Student: The target is a globin from an Alphaproteobacteria bacterium: MSPEGMVIVSTRLITETLELASQDSEGKESDDLFTLAYDMLYQRHPAFKELFVMDDDGSVRGSMLQTALEYILLYTDDDPTLPQQMRGACYNHQGYGVEVEHFAIFFTIIRDCIASTCGDKWQAPHTQAWDTMLTHFNTLVED

The starting nanobody, numbered sequentially along its chain, is: QVQLQESGGGLVQAGGSLRLSCAASGNIFSDNAMGWYRQAPGKEREFVAAIFTSGGTLYADSVKGRFTISRDNAKNTVYLQMNSLKPEDTAVYYCASWFRSYWGQGTQVTVSS

Structure prediction before any mutation:
């Protein structure tokens, strides 16, 4: 299989997991991606609650999740603007007290929530595709 | 309270077109990706399409090239334009917020051969 064919399969594996995760929402509070992601974030990193004390209606948290998933879509589209957009977002978050490390942690939480929602349909090739993508993201936001 | 209201379903002949609409009340529309899902009798609900606030879109392979999702943020409305309809597109179509569990009641689409 050519390098181009391997890239196409890897990005399809990522979009497949996004589609599968979106299908498993059934209106239960604990099942939606927003609730799962922020519950997991707070359980693993309780200090993050302080970043959102003014976010009473969840608008900031919703926007952050939306933006993170859009960066994943830019990656799967091989969009050449991804590095500049992601570095710009990371810089803007630092102006609001969010560190580069926090940005990377958030993408790890998203991966784990998507994997949990996919359940048995998440397999080793999905893990490798996501690990490759997240390694790339970490390179983009680290100095 | 946030509600999603689908409309535009109906009976259409194979090869025809329908446009579904989903109006959202409340604040959820402006900071969420929105999606369309469908459920045929005896089958699990399946993903059809999603649209992000930036305009990025995602489609199931079975509808690519035939269906188009769009959004009008001023009206808090998402649309699904369905062209070249097939009998296998027959289903109840649901609008949903992609990240938070708000679902509409569904609208029936029936495609006759």
């Amino acid at each position: 299989m050519s390098p181009e064919g391997m890239v196409i399969v890897s990005t399809r594996l990522i979009t497949e997991t996004l589609e599968l995760a979106s299908q498993d929402s059934e209106g239960k509070e604990s099942d939606d991606l927003f609730t799962l992601a922020y519950d997991m974030l707070y359980q693993r990193h309780p200090a993050f609650k302080e970043l959102f004390v003014m976010d009473d209606d969840g608008s900031v948290r919703g926007s952050m999740l939306q933006t993170a998933l859009e960066y994943i879509l830019l990656y799967t589209d091989d969009d050449p603007t991804l590095p500049q957009q992601m570095r710009g977002a990371c810089y803007n978050h630092q102006g609001y007290g969010v560190e580069v490390e926090h940005f990377a942690i958030f993408f790890t939480i998203i991966r784990d929530c998507i994997a949990s929602t996919c359940g048995d349909k998440w397999q080793a090739p999905h893990t490798q595709a996501w690990d490759t993508m997240l390694t790339h993201f970490n390179t983009l936001v680290e100095d | 309270q946030v509600q999603l209201q689908e409309s535009g379903g109906g009976l259409v002949q194979a090869g025809g077109s329908l446009r579904l609409s989903c109006a959202a009340s409340g604040n959820i529309f402006s900071d969420n990706a929105m999606g369309w899902y469908r459920q045929a009798p005896g089958k699990e609900r399946e993903f059809v399409a999603a649209i992000f606030t930036s305009g990025g879109t995602l489609y199931a392979d079975s509808v690519k090239g035939r269906f188009t999702i769009s959004r009008d943020n001023a009206k808090n409305t998402v649309y699904l334009q369905m062209n070249s309809l097939k009998p296998e597109d027959t289903a109840v179509y649901y609008c949903a917020s992609w990240f938070r569990s708000y679902w509409g009641q569904g609208t029936q689409v029936t495609v006759s051969s």

All structures and outcomes here are model predictions, untested by experiment.

What happens to binding if the nanobody takes Phe52 to Asn and Thr53 to Asn?

Tutor: Predicted binding decreases sharply. In CDR2, Phe52 lies against target Gln66, Leu69, Glu70 and Leu73, while Thr53 hydrogen-bonds to that glutamine. The variant has no reliable pose, and either substitution could be responsible.

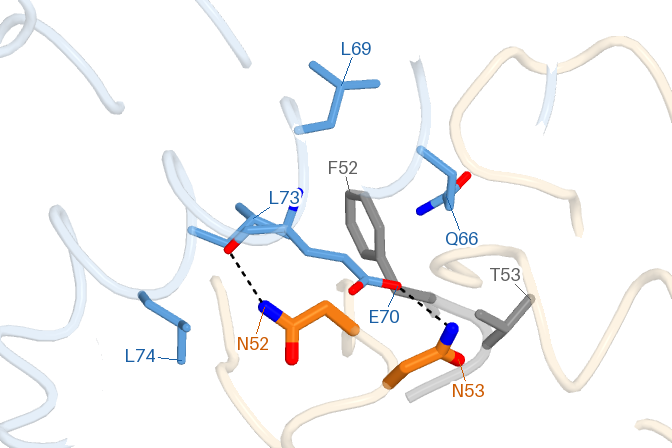
Phe52 to Asn and Thr53 to Asn, old side chains gray and new orange, with target Gln66, Leu69, Glu70 and Leu73 in blue. Here and below, any dashes link polar atoms that lie close in one sampled model; some don't hold up in repeat predictions, and the text doesn't count them.

Student: Is binding better or worse with Phe52 to Trp and Phe99 to Leu?

Tutor: Much worse, the model predicts, with no dependable placement. Phe99 in CDR3 nestles against target Leu65, Gln66 and Leu69. Leucine may underfill that space, or tryptophan may crowd CDR2.

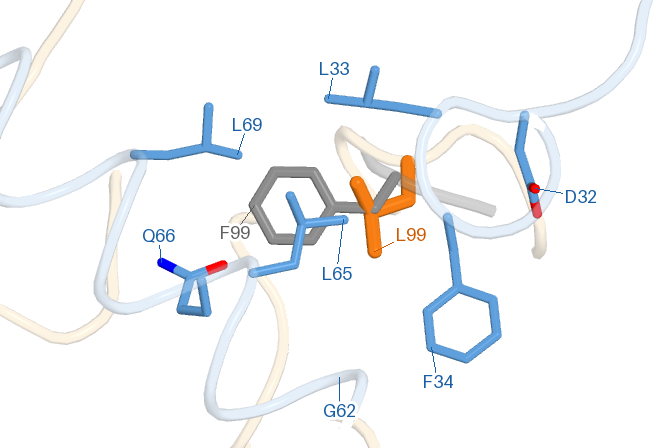
Phe99 to Leu, near target Leu65, Gln66 and Leu69.

Student: Which way does binding move with Trp98 to Thr, Phe99 to Thr and Arg100 to Tyr?

Tutor: Steeply downward in the prediction. Trp98 covers target Leu18, Ser22 and Leu69, and binder Arg100 leans on target Phe34. The new contacts are uncertain, but removing two CDR3 aromatics probably costs substantial hydrophobic packing.

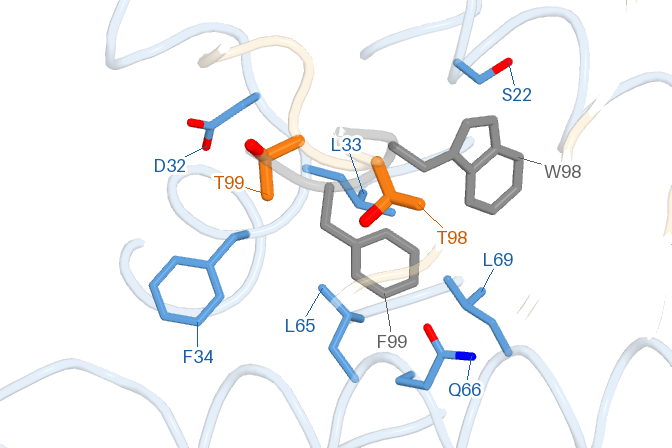
Trp98 to Thr and Phe99 to Thr, overlaid on the earlier pose near target Ser22, Leu65 and Leu69.

Student: What happens with Asp31 to Glu, Phe99 to Asp and Arg100 to Lys?

Tutor: Computed binding falls greatly, and no convincing complex emerges. Asp31 in CDR1 only grazes the target, so I suspect the charge placed among target leucines at position 99, though this step doesn't isolate it.

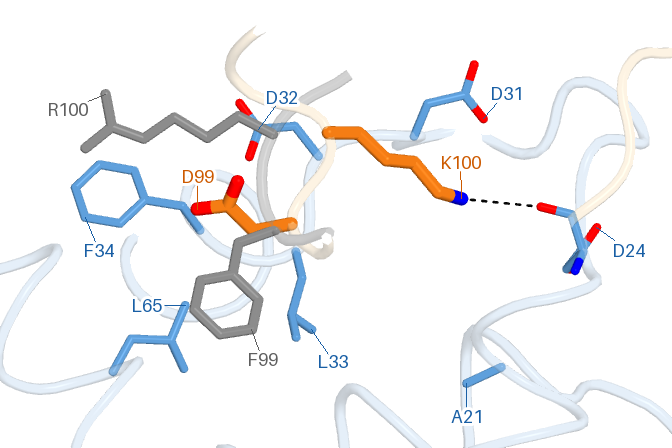
Phe99 to Asp and Arg100 to Lys, near target Asp32, Phe34 and Leu65.

Student: Is Phe99 to Thr alone better or worse?

Tutor: Far worse, as modelled, with no settled pose. Phe99 makes backbone hydrogen bonds with target Leu33 and Phe34. Threonine could also offer those, which suggests that the ring's packing holds the loop in place.

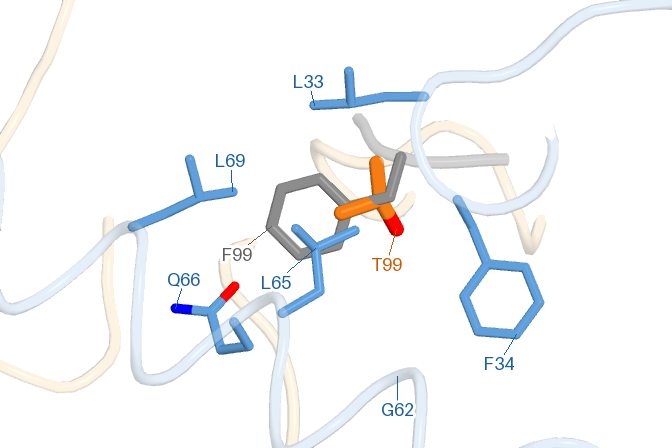
Phe99 to Thr, near target Leu33, Phe34, Leu65 and Leu69.

Student: Where does binding go with Ala33 to Ser and Thr53 to Ser?

Tutor: Far downward, by prediction. Both original residues hydrogen-bond to target Gln66, Ala33 through its CDR1 backbone. Serines could preserve that, so the contacts don't readily explain why the pose becomes unreliable.

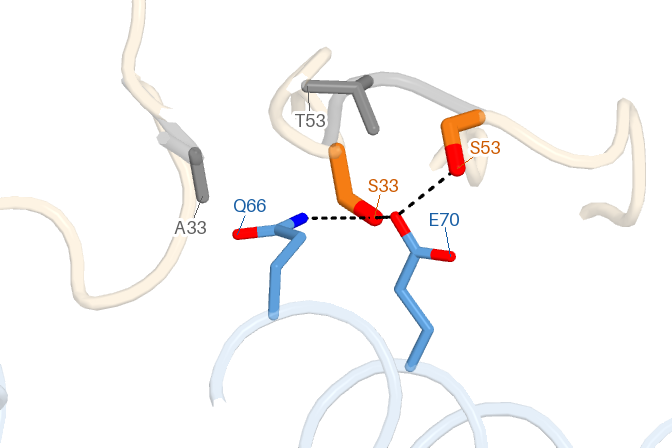
Ala33 to Ser and Thr53 to Ser, near target Gln66 and Glu70.

Student: What do Asp31 to Thr and Trp98 to Phe do?

Tutor: Predicted binding increases, making this the current lead. Phe98 still meets target Leu18, Ser22 and Leu69, without tryptophan's hydrogen bond to the serine, and neighboring Phe99 gains packing against target Leu33. Binder Thr31 remains peripheral, while Thr53 and Arg100 each lose a hydrogen bond. The smaller ring may seat CDR3 better, but either substitution could contribute.

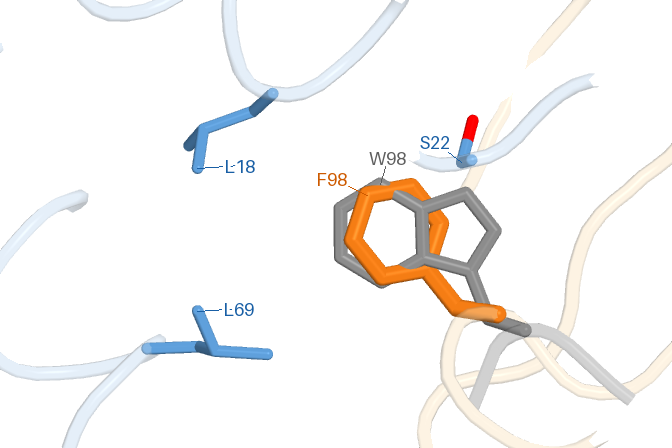
Trp98 to Phe, near target Leu18, Ser22 and Leu69.

Student: Does binding to the target get worse or better with Phe98 to Tyr?

Tutor: Much worse is the prediction. One added hydroxyl leaves the nanobody without a trustworthy placement. Perhaps the ring's tip has no room or polar partner near target Leu18 and Leu69.

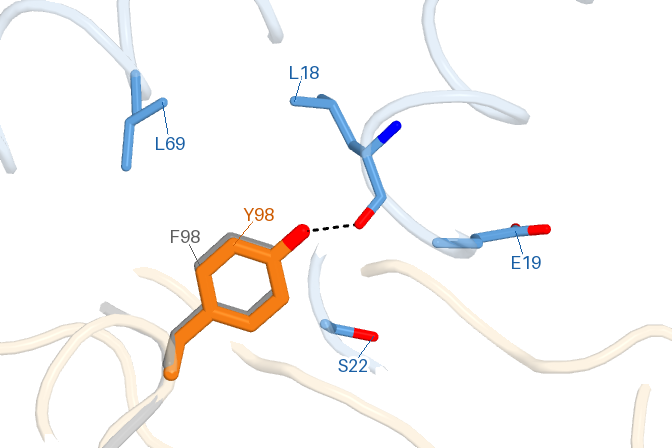
Phe98 to Tyr, near target Leu18, Glu19, Ser22 and Leu69.

Student: Which direction does binding take with Gly56 to Val?

Tutor: Upward in the model, and valine joins the current lead. Glycine hardly reaches target Leu73, whereas valine rests against it, plausibly extending CDR2's hydrophobic contact. Binder Thr53 also trades a hydrogen bond to target Glu70 for bonding to Gln66.

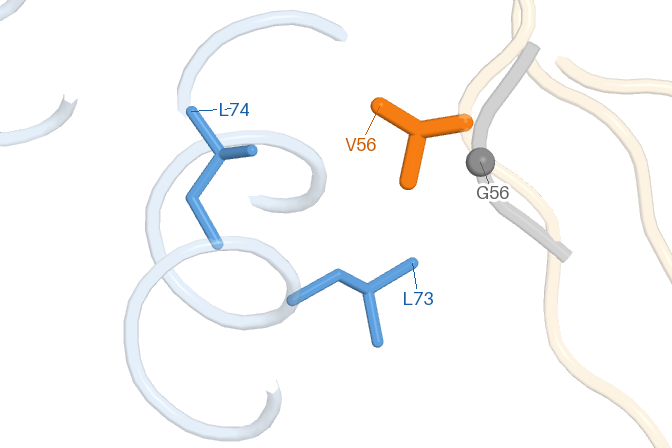
Gly56 to Val, near target Leu73 and Leu74.

Student: What happens with Tyr59 to Asp and Phe98 to Leu?

Tutor: Expected binding drops heavily, leaving the pose uncertain. Leucine may not replace the ring against target Leu18 and Ser22. Tyr59 in CDR2 merely brushes target Glu19, but aspartate could repel it.

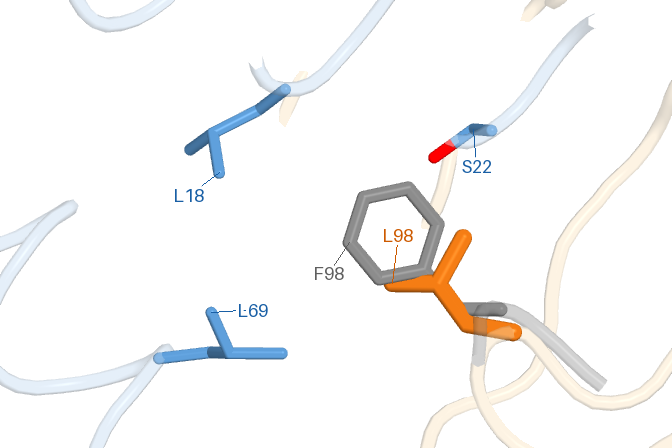
Phe98 to Leu, near target Leu18, Ser22 and Leu69.

Student: Better or worse with Ser30 to Gly, Thr31 to Asp and Asn32 to Asp?

Tutor: Better, the model says, and all three enter the current lead. These CDR1 contacts don't explain why: before and after, position 30 has no steady partner, 31 sits against target Ser59, and 32 skims target Gln66.

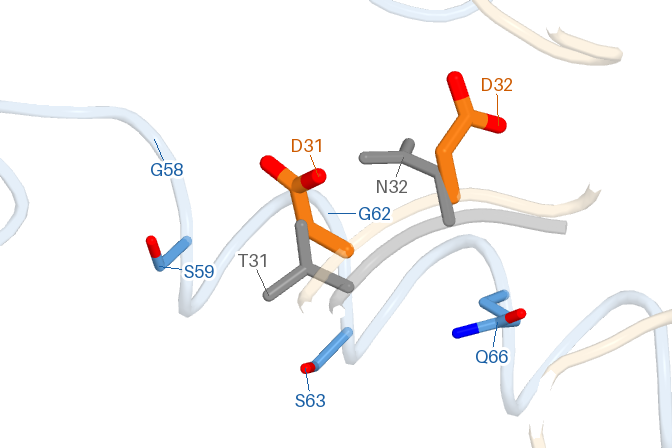
Thr31 to Asp and Asn32 to Asp, near target Ser59, Ser63 and Gln66.

Student: Which way with Tyr59 to His and Phe98 to Leu?

Tutor: Sharply downward, as computed. Histidine skims target Glu19 just as tyrosine does, but Leu98 loses the packing against target Leu18 and Ser22 and only grazes Leu33. That loss seems the likelier cause, despite a new salt bridge from framework Arg45 to target Asp24.

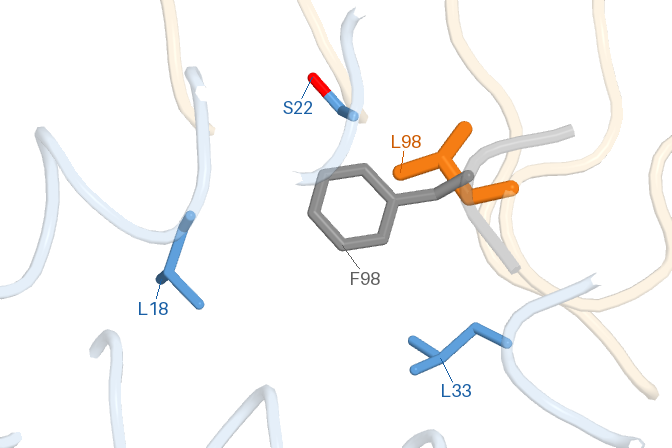
Phe98 to Leu, near target Leu18, Ser22 and Leu33.

Student: What follows from Phe52 to Asp, Tyr59 to His and Phe98 to Asp?

Tutor: A large predicted decrease, without a credible pose. Both phenylalanines touch target leucines, where burying charge is probably costly, and Asp52 might also repel target Glu70.

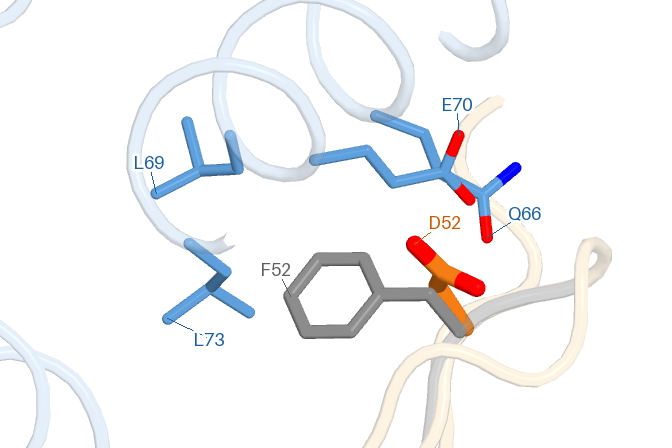
Phe52 to Asp, overlaid on the earlier pose near target Gln66, Leu69, Glu70 and Leu73.

Student: Is binding better or worse with Phe98 to Leu, Phe99 to Leu and Ser101 to Glu?

Tutor: Far worse in the model, which cannot place it reliably. Leucines may fit less snugly than the CDR3 rings. Ser101 hydrogen-bonds to target Ser25 and Asp32, so glutamate could also bring like charges together.

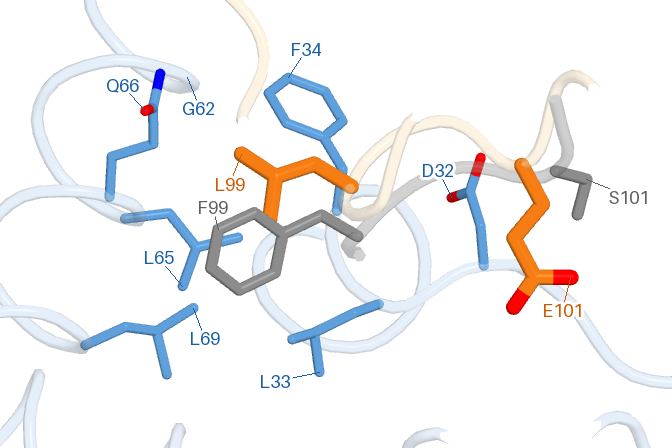
Phe99 to Leu and Ser101 to Glu, near target Asp32, Phe34 and Leu65.

Student: Where does binding move with Asp31 to Thr and Phe52 to Asn?

Tutor: Upward, by prediction, and this becomes the current lead. Asn52 replaces ring packing with hydrogen bonds to target Gln66 and Glu70. Thr31 adds a backbone hydrogen bond with target Ser63, and binder Asn27 now bonds to target Asp57 and Ser59. Either substitution may drive the gain. Asn52 also appears in the first step, so that loss may reflect Asn53 or the different surrounding sequence.

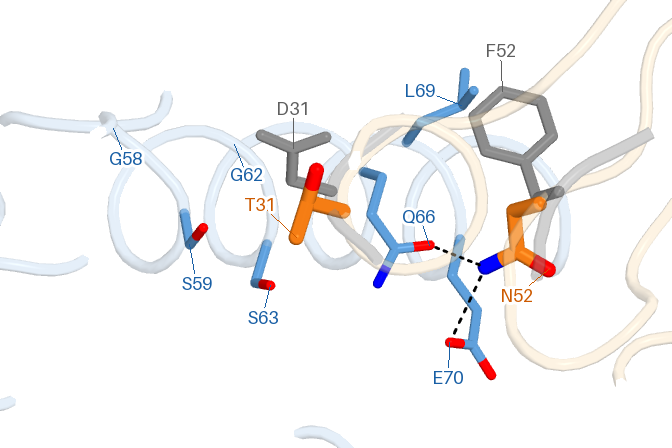
Asp31 to Thr and Phe52 to Asn, near target Ser59, Ser63, Gln66 and Glu70.

Student: What happens with the nanobody's Asp32 to Glu and Leu58 to Ile?

Tutor: Modelled binding decreases greatly, with no clear pose. Leu58 in CDR2 touches target Thr15 and Leu73, while binder Asp32 scarcely meets target Gln66. Both substitutions preserve chemistry, so length or branching may matter.

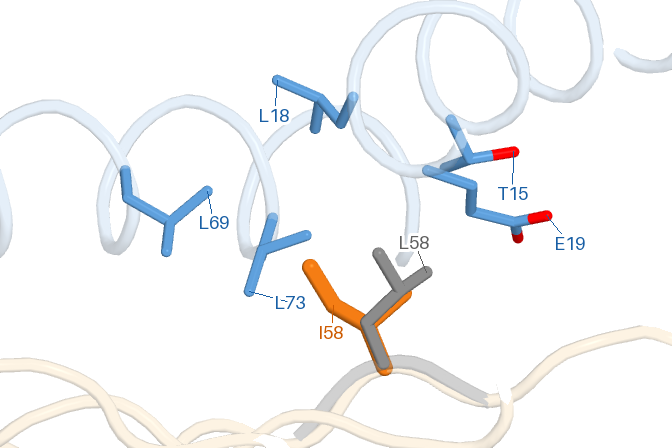
Leu58 to Ile, overlaid on the earlier pose near target Thr15 and Leu73.

Student: Which direction with Asp32 to Asn, Thr53 to Ile and Phe98 to Trp?

Tutor: Steeply downward in the prediction, with placement uncertain. Isoleucine cannot make Thr53's side-chain hydrogen bond to target Gln66. Since the starting nanobody accommodates Asn32 and Trp98, Ile53 is the likeliest cause, though it isn't tried alone.

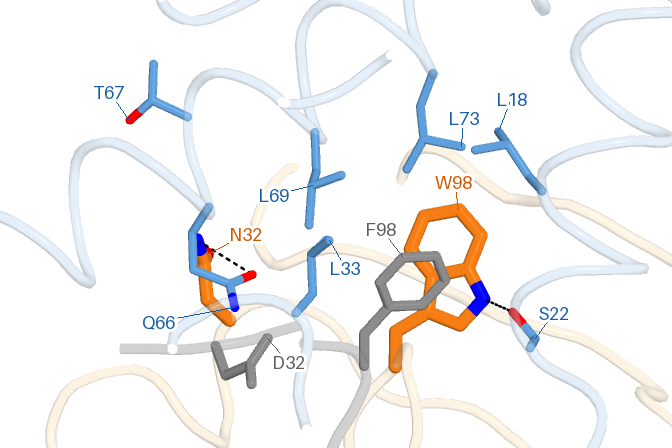
Phe98 to Trp and Asp32 to Asn, near target Leu18, Ser22, Gln66 and Leu69.

Student: Which design is best overall?

Tutor: The current lead, predicted to bind far better than the start. It carries Ser30 to Gly, Asp31 to Thr, Asn32 to Asp, Phe52 to Asn, Gly56 to Val and Trp98 to Phe: QVQLQESGGGLVQAGGSLRLSCAASGNIFGTDAMGWYRQAPGKEREFVAAINTSGVTLYADSVKGRFTISRDNAKNTVYLQMNSLKPEDTAVYYCASFFRSYWGQGTQVTVSS

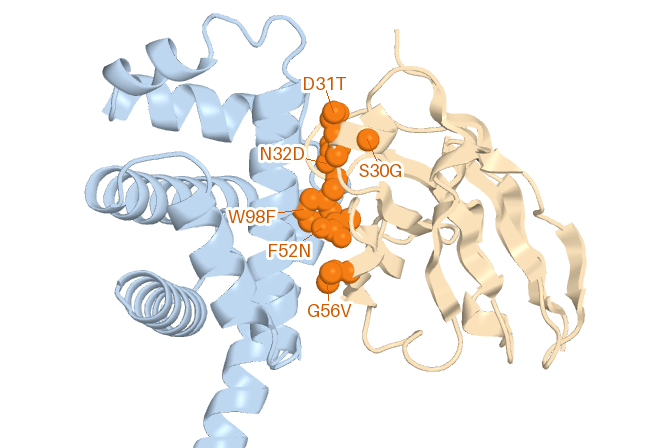
The final complex, target pale blue and binder pale orange, with side chains differing from the start as orange spheres.

Student: What does this target want from a binder?

Tutor: The predictions favor phenylalanines at binder positions 98 and 99, covering target Leu18, Leu33, Leu65 and Leu69. In CDR2, they favor small polar Asn52, Thr53 and Ser54 to hydrogen-bond with target Gln66 and Glu70, plus hydrophobic Val56 and Leu58 against target Leu73. Around these, binder Asn27 and Thr31 engage target Ser59, while framework Tyr37 and Phe47 meet target Gln23.

They disfavor Tyr98 and Thr99 most directly. Nonaromatic replacements at either position, and any replacement of Thr53, fare poorly wherever tried, though mostly alongside other substitutions.